Engineer: The target is the glycerol-3-phosphate responsive antiterminator. All structures and effects discussed here come from computer models, and no experiment has tested any of them.

Target sequence: MGAMTEGPGLPRVLYSVRDRLPPTGDGEGLLFHDLSLTDLIRLSSAAARPAVVDLDSVEGLFPDAAALTFVADRLGIRMVITRRPALALRAAGQGFLALLNVHCLDSTGFERALEGHPGEPVGTAVSPGVVLEHLAPTQRRSLPLPVVAYGLVRRREDVESALAAGAAAVMTTAASGQQPPADPRRRGARHS

Starting binder: SPELTARLDRSFIRGFNQDKRDLKRARRRGDISAREFRRDYRATLRDIAAAREAFALLYPEDAA

Here is the predicted structure of the unmutated complex.
């Protein structure tokens, strides 16, 4: 089963979606969170891909194996975030891109949250995302990949700082029209 | 399939109903405060209502 090679890779920027769809360009996607199941259905049916769902913050969606079947089969979404290690591991086993949501509000809590992390192939969503650049190098190296900066990234310079800190993707609450400037993100490889 | 997805949608309601039972048990045992119980029970009721609304959208023939 080649589910991990199907569908688009994780975009570098994920715009927050709660009540409306922002426009997206190359290298950008959507992250659905803090919304109702009805709104998830309605908005995702109109949404560009790639798209990610935070399974723990959809009112009316019970975060279990049935939720995985639902978002994959009904919504066509195979990238998910959850704080539930067993659910994240199940999702990864079903070919989802699955990220374990790790809260960094307490330095000792960070380490304990990682102790429960199932490891590869489950990646990591760091909440709040602005904390990622402030982690010690050893803490950053301990994060199972890919790493997404999730939450409180409001400015373009904060997006770029999180990417420079090693995030594969950054969720931003910036409104549409605050897209990052032309990013030299792959041009160095072509012009090196 | 749509039919399989429909049955899994109903499993959401089953899951939330189990959460309600678990909250009642926790309150009876004294594992949570009355305030915590009311907060979490109300949240579970909102989840059930949101799931039912979504089911009505997905299965209008069953929404009667």
């Amino acid at each position: 089963m080649g589910a991990m090679t199907e569908g688009p890779g994780l975009p570098r920027v994920l715009y927050s979606v709660r009540d409306r769809l922002p426009p997206t360009g190359d290298g950008e996607g959507l992250l659905f969170h803090d919304l109702s199941l009805t709104d998830l259905i309605r908005l995702s049916s109109a949404a560009a891909r790639p798209a990610v769902v935070d399974l723990d913050s959809v009112e009316g969606l019970f975060p279990d194996a049935a939720a995985l079947t639902f978002v994959a089969d009904r919504l066509g979404i195979r990238m998910v975030i959850t704080r539930r290690p067993a659910l994240a591991l199940r999702a990864a086993g079903q070919g989802f891109l699955a990220l374990l949501n790790v809260h960094c509000l307490d330095s000792t809590g960070f380490e304990r949250a990682l102790e429960g992390h199932p490891g590869e192939p489950v990646g990591t969503a760091v909440s709040p995302g602005v904390v990622l650049e402030h982690l010690a190098p050893t803490q950053r190296r301990s994060l199972p990949l890919p790493v997404v900066a999730y939450g409180l990234v409001r400015r373009r310079e904060d997006v770029e700082s999180a990417l420079a800190a090693g995030a594969a993707a950054v969720m931003t609450t910036a409104a549409s029209g605050q897209q990052p400037p032309a990013d030299p993100r792959r041009r160095g490889a072509r012009h090196s | 399939s749509p039919e399989l997805t429909a049955r899994l949608d109903r499993s959401f309601i089953r899951g939330f109903n189990q959460d309600k039972r678990d909250l009642k048990r926790a309150r009876r045992r004294g594992d949570i405060s009355a305030r915590e119980f009311r907060r979490d029970y109300r949240a579970t009721l909102r989840d059930i209502a949101a799931a039912r609304e979504a089911f009505a959208l997905l299965y209008p023939e069953d929404a009667a």

Trial 1 makes two substitutions in the binder, P2→Y and A50→L. P2, near the start of helix 1, has no steady contact with the target. A50, on helix 2, sits against the target's E59. What does the pair do?

Analyst: The double variant is expected to be a weaker binder, so the baseline stays as it is. Y2 still finds no steady contact, while L50 reaches the target's S36 as well as E59. The extra contact doesn't pay off in the prediction. Perhaps the larger side chain fits poorly where a small alanine sat, but the trial can't separate the two substitutions.

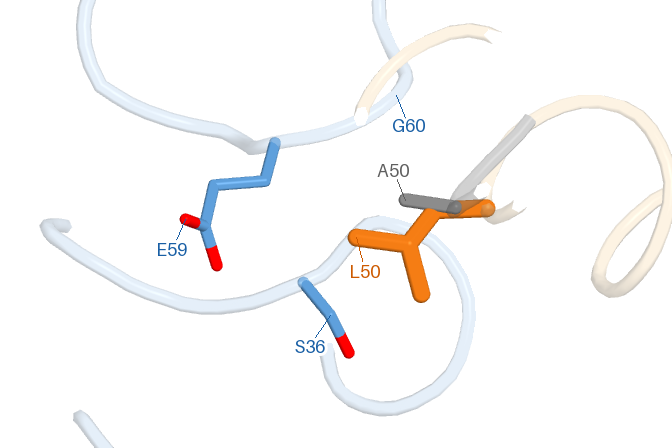
Close-up of A50→L near the target's S36, E59 and G60, with the old side chain in gray, the new one in orange and the target's residues in blue. Throughout, dashed lines are the polar contacts of just the one model drawn; the text follows the consensus of the predictions, so the two can differ.

Engineer: Trial 2 is F16→I. F16, on helix 1, lies against G60, L61 and F62 in a loop of the target. How does isoleucine do there?

Analyst: The substitution is predicted to reduce affinity by a large margin, and the baseline is kept. The model no longer places the binder with any confidence, so I16 has no contacts worth quoting. A likely reason is that isoleucine is smaller and lacks the aromatic ring that F16 sets against this loop.

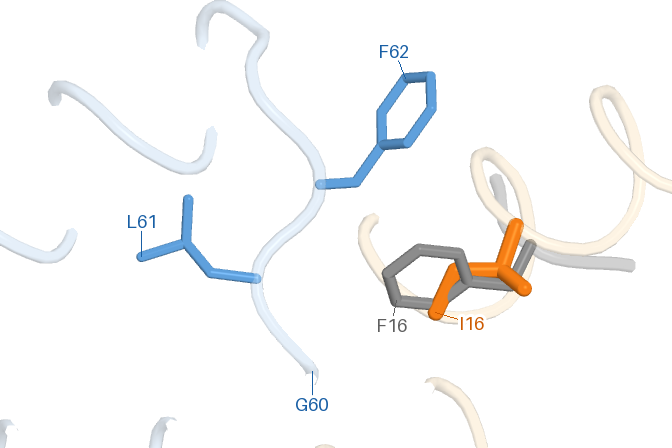
Close-up of F16→I with the target's G60, L61 and F62.

Engineer: Trial 3 is F12→Y. F12 is one turn earlier on helix 1 and touches the target's L37, L61, F62, A66 and A67. Tyrosine keeps the ring and adds a hydroxyl. What follows?

Analyst: The modelled interaction gets much weaker, and the baseline doesn't change. Y12 keeps L37, L61 and F62 but loses A66 and A67. The added hydroxyl is probably unwelcome among such nonpolar neighbors.

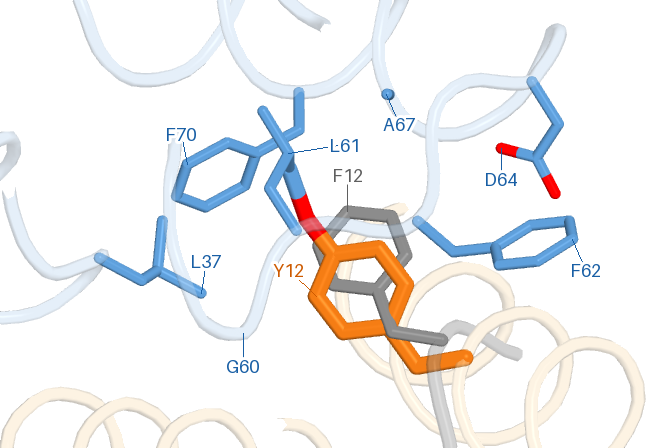
Close-up of F12→Y with the target's L37, G60, L61, F62, D64, A67 and F70.

Engineer: Trial 4 combines L8→N and R46→N. L8, on helix 1, rests on the target's A66 and T69. R46, on helix 2, forms a salt bridge with the target's E59. What happens when both become asparagine?

Analyst: The pair is predicted to bind far more weakly, and the baseline stands. The binder has no reliable placement, so neither asparagine can be given contacts. Asparagine is polar, unlike leucine, and uncharged, unlike arginine, so it can replace neither the greasy contact nor the salt bridge. Either loss could plausibly hurt, and their shares remain unknown.

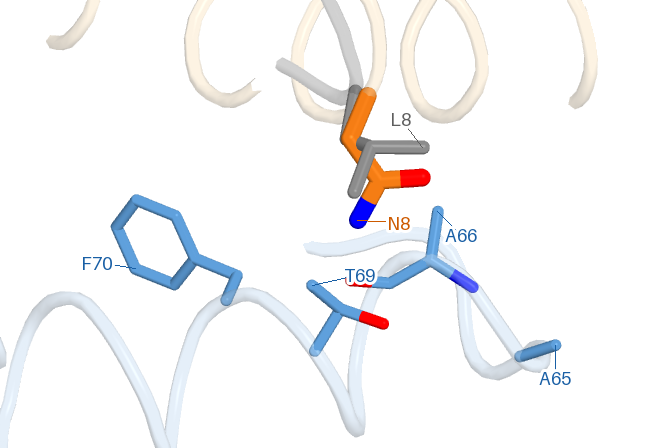
Close-up of L8→N, the variant laid onto the earlier design's pose, with the target's A65, A66, T69 and F70.

Engineer: Trial 5 is L58→M. L58 is near the end of helix 2, against the target's I41, F70 and R74. Does methionine change much?

Analyst: Hardly anything: predicted affinity is about level, and the baseline is retained. M58 still meets I41 and F70, though its contact with R74 goes. Methionine is also nonpolar and similar in size, which may be why the swap is tolerated.

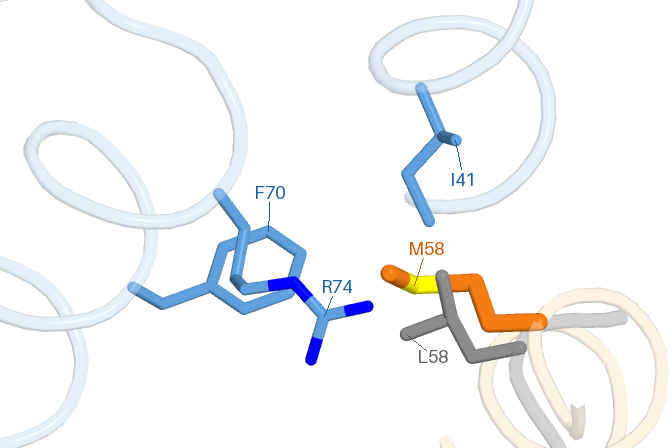
Close-up of L58→M with the target's I41, F70 and R74.

Engineer: Trial 6 pairs A51→Q with A54→L, both on helix 2. A51 sits on the target's G60, and A54 on the target's L37. What do two larger side chains do here?

Analyst: Together they are expected to reduce affinity severely, so the baseline remains. The model loses a dependable pose, leaving no contacts to report for Q51 or L54. Both new side chains are much bulkier than alanine, so crowding against the target is a reasonable guess. Which one matters more is open.

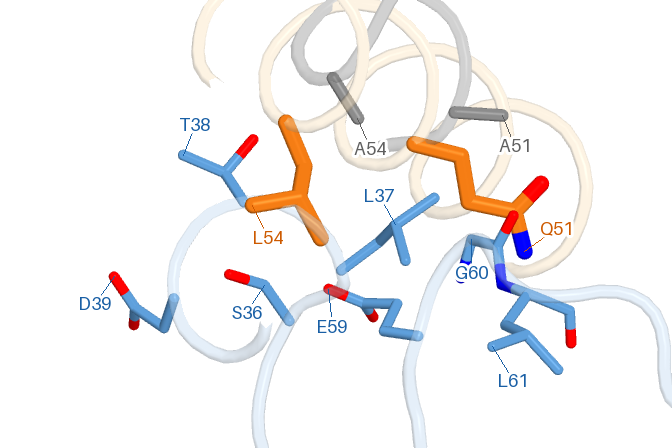
Close-up of A54→L and A51→Q, the variant laid onto the earlier design's pose, with the target's S36, L37, T38, D39, E59, G60 and L61.

Engineer: Trial 7 brings F16→W together with E53→Q. F16 touches the target's G60, L61 and F62. E53, on helix 2, only grazes the target's T38. How does this pair fare?

Analyst: It is predicted to be a far weaker binder, and the baseline carries on. Yet W16 meets the same three target residues as F16, and Q53 still just grazes T38. The contacts therefore don't explain the drop. Tryptophan's greater size may strain the fit, but E53→Q changes at the same time and can't be ruled out.

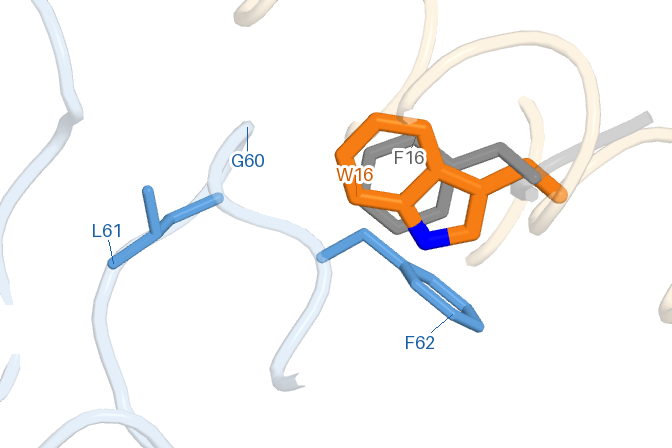
Close-up of F16→W with the target's G60, L61 and F62.

Engineer: Trial 8 joins D9→W, on helix 1, with T44→I, on helix 2. Neither D9 nor T44 has a steady contact with the target. What is the effect?

Analyst: The modelled interaction gets stronger, and this double variant becomes the baseline. W9 and I44 make no steady contact with the target either, so the contacts at these positions don't account for the gain. Both substitutions put a nonpolar side chain where a polar or charged one was, but the trial doesn't show which of them helps.

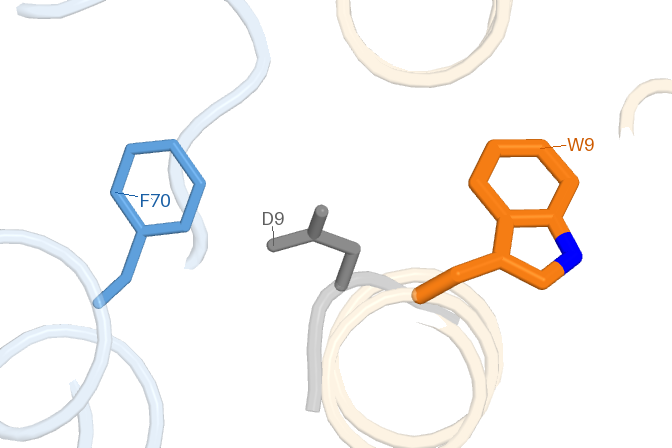
Close-up of D9→W with the target's F70.

Engineer: Trial 9, on the baseline with W9 and I44, makes A50→S and L58→H. A50 lies against the target's E59, and L58 against the target's I41 and F70. What comes of it?

Analyst: Affinity is expected to fall sharply, and the baseline holds. No trustworthy pose emerges, so S50 and H58 have no defined contacts. Histidine is more polar than leucine and probably suits the nonpolar I41 and F70 poorly. Serine is only a little larger than alanine, but its part in the result isn't isolated.

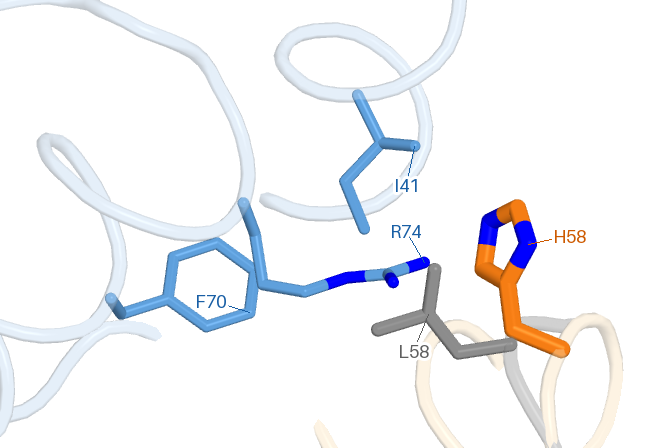
Close-up of L58→H, the variant laid onto the earlier design's pose, with the target's I41, F70 and R74.

Engineer: Trial 10 makes F12→L and L58→I. In this baseline F12 touches the target's L61, F62, A66, A67 and F70, while L58 touches I41 and F70. Both new residues are still hydrophobic. Is that enough?

Analyst: Not by these predictions: the pair is modelled as a much weaker binder, and the baseline is unchanged. The binder again lacks a clear placement, so contacts for L12 and I58 can't be given. Leucine has no aromatic ring and fills less space than phenylalanine, which may leave the region around F12 underfilled. The effect of L58→I can't be told apart.

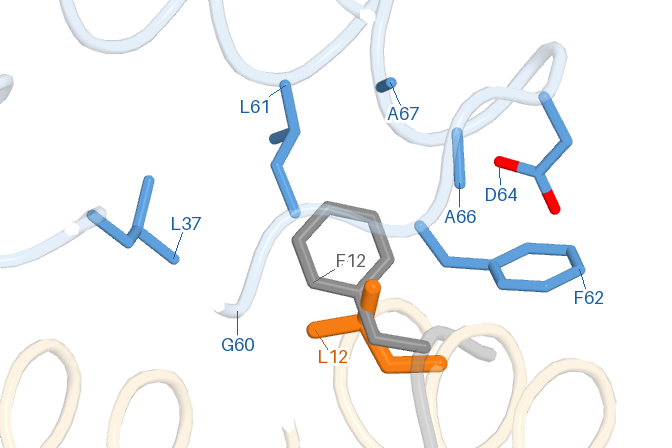
Close-up of F12→L, the variant laid onto the earlier design's pose, with the target's L37, G60, L61, F62, D64, A66 and A67.

Engineer: Trial 11 is W9→F, at the helix 1 position that was aspartate at the start. W9 has no steady contact with the target. What does phenylalanine do?

Analyst: It is predicted to bind more tightly, and F9 enters the baseline. F9 has no steady contact either, so the interface offers no direct explanation. The smaller aromatic ring may simply be easier to accommodate. As the only substitution in the trial, it does earn the predicted gain.

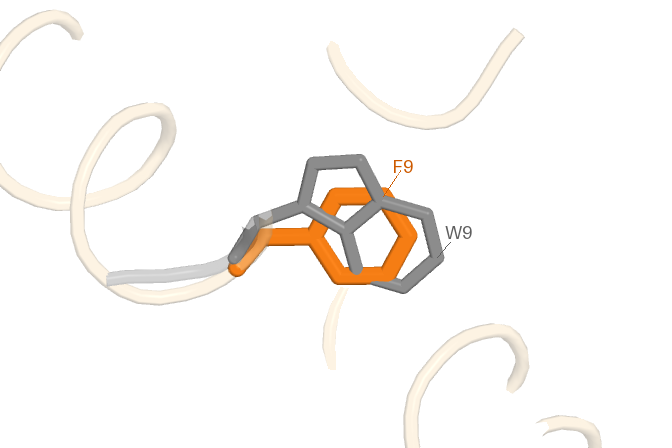
Close-up of W9→F, with no target residue close enough to be drawn.

Engineer: Trial 12 makes L8→F and F16→T, both on helix 1. L8 now touches the target's A66, T69 and F70, and F16 still covers G60, L61 and F62. How does the pair come out?

Analyst: The predicted interaction weakens greatly, so the baseline is kept. The model can't settle on a pose, and F8 and T16 have no dependable contacts. Threonine is small and partly polar, so it probably can't replace F16's ring against the loop. Phenylalanine at position 8 may be too large, though this trial can't test that separately.

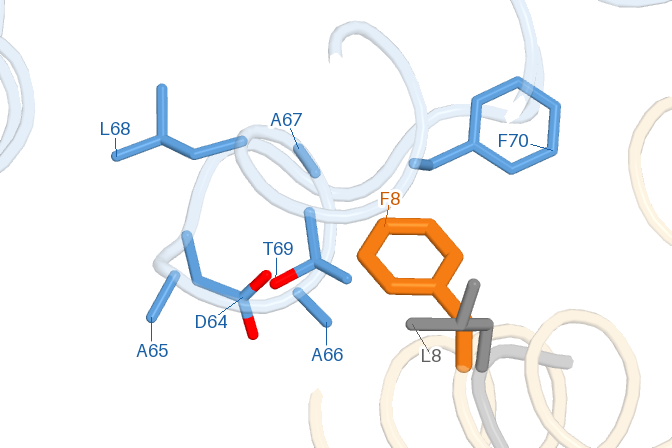
Close-up of L8→F, the variant laid onto the earlier design's pose, with the target's D64, A65, A66, A67, L68, T69 and F70.

Engineer: Trial 13 makes F55→Y and P60→A, both on helix 2. F55 touches the target's L37 and F70, while P60 has no steady contact. What changes?

Analyst: The double variant is expected to enhance affinity, and it becomes the baseline. Y55 gives up its steady contacts with the target, and A60 makes none. Elsewhere, the binder's F9 now meets the target's L37 and F70, and L57 meets I41. Those new nonpolar contacts may outweigh the ones lost at position 55, but the credit can't be divided between the two substitutions.

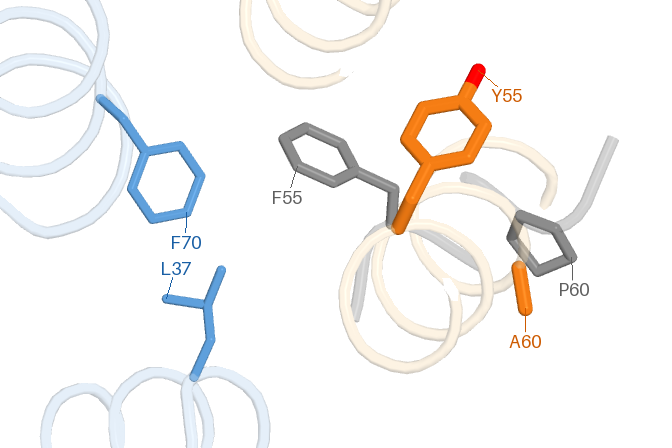
Close-up of F55→Y and P60→A with the target's L37 and F70.

Engineer: Trial 14 makes L8→K and A50→G. L8 rests on the target's A66, T69 and F70, and A50 on E59. What does the model say?

Analyst: It predicts far weaker binding, and the baseline stays put. With no credible pose, K8 and G50 can't be assigned contacts. A charged lysine is a poor match for a mostly nonpolar patch, which is the likelier problem. Glycine also removes A50's side chain and tends to loosen helices, so it may contribute.

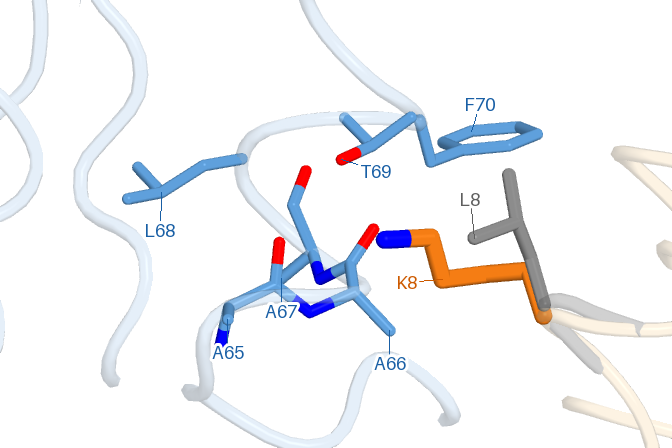
Close-up of L8→K, the variant laid onto the earlier design's pose, with the target's A65, A66, A67, L68, T69 and F70.

Engineer: Trial 15 makes L8→Q and L58→E. L8 has the same three target neighbors as before, and L58 touches I41, F70 and R74. Glutamate could in principle attract the target's R74. Does it?

Analyst: No such contact can be claimed, because the pose isn't reliable. The pair is expected to be a much weaker binder, and the baseline is preserved. Both substitutions put polar or charged groups where leucines met largely nonpolar residues, and that mismatch is the probable cause, whatever each one's share.

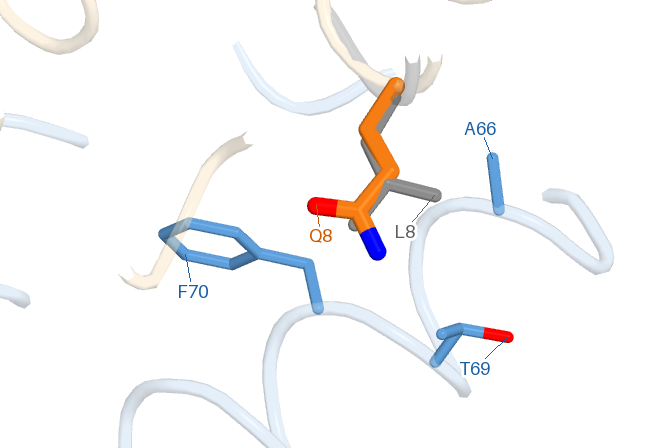
Close-up of L8→Q, the variant laid onto the earlier design's pose, with the target's A66, T69 and F70.

Engineer: Trial 16 is L57→V. L57, on helix 2, touches the target's I41. What does the shorter side chain do?

Analyst: Predicted affinity stays about the same, so the baseline isn't replaced. V57 loses I41 and only brushes the target's T38. The contact with I41 therefore seems to contribute little by itself, at least in the model.

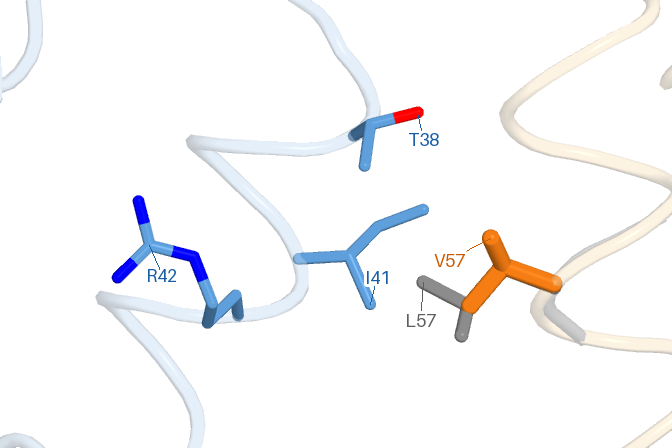
Close-up of L57→V with the target's T38, I41 and R42.

Engineer: Trial 17 is I44→E. I44, on helix 2, has no steady contact with the target. Does a negative charge matter there?

Analyst: Not noticeably: the modelled interaction is neither clearly stronger nor clearly weaker, and the baseline keeps I44. E44 has no steady contact with the target either, which fits the small effect.

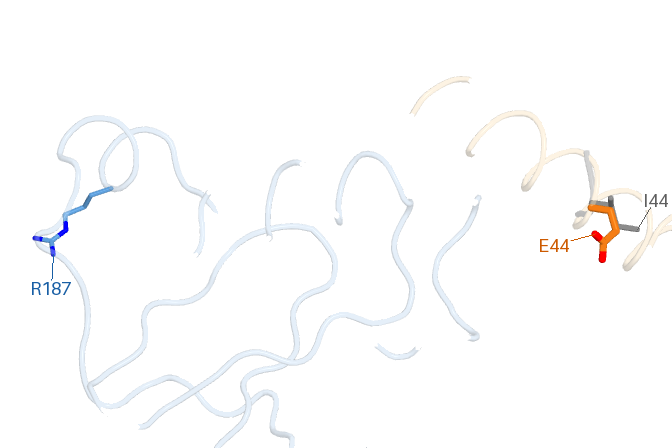
Close-up of I44→E with the target's R187.

Engineer: Which design is the best overall, then?

Analyst: It is the baseline set in trial 13, which differs from the start by D9→F, T44→I, F55→Y and P60→A. It is predicted to bind far more tightly than the starting design.

Final binder: SPELTARLFRSFIRGFNQDKRDLKRARRRGDISAREFRRDYRAILRDIAAAREAYALLYAEDAA

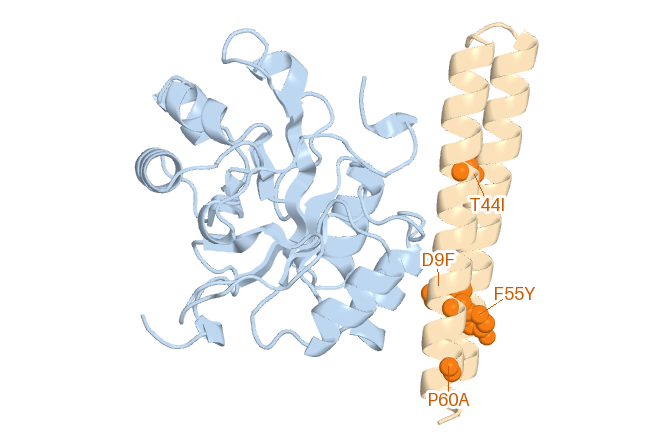
The whole final complex, with the target in pale blue, the binder in pale orange and the side chains that differ from the start as orange spheres.

Engineer: What does this target want from a binder?

Analyst: The predictions favor a nonpolar face on helix 1. Position 12 wants phenylalanine, set among the target's L61, F62, A66, A67 and F70: tyrosine alone is predicted to be much worse, and leucine fails in a pair. Position 16 also wants phenylalanine, against G60, L61 and F62. Isoleucine fails alone there, and tryptophan and threonine fail in pairs. Leucine suits position 8, beside A66, T69 and F70; asparagine, phenylalanine, lysine and glutamine all sit in failing pairs, so the case is consistent but never isolated. At position 9, phenylalanine is favored over tryptophan, and in the final model it reaches L37 and F70.

Engineer: And helix 2?

Analyst: Small residues look best where it runs close to the target. A50, A51 and A54 lie near E59, G60 and L37, and every trial that changes them is predicted to do worse, though always with a second substitution present. Position 58 wants a nonpolar side chain: methionine matches leucine, while histidine, glutamate and even isoleucine appear in failing pairs. Position 57 is more forgiving, since valine does about as well.

Charge has its place at the edges. In the final model, R46 pairs with the target's E59, D62 pairs with R74, and T5 hydrogen-bonds to R74. D47 hydrogen-bonds to the backbone of G60, despite sitting near the like-charged E59. Only R46 is tested, and only alongside L8→N, so keeping these contacts is sensible rather than proven.

What to avoid, then, is polar or charged groups in the nonpolar patch, loss of the rings at positions 12 and 16, and bulk on the alanine face of helix 2. Contact counting also has limits: W16 keeps its neighbors in a pair predicted to be far weaker, while W9→F is predicted to help without any steady contact of its own.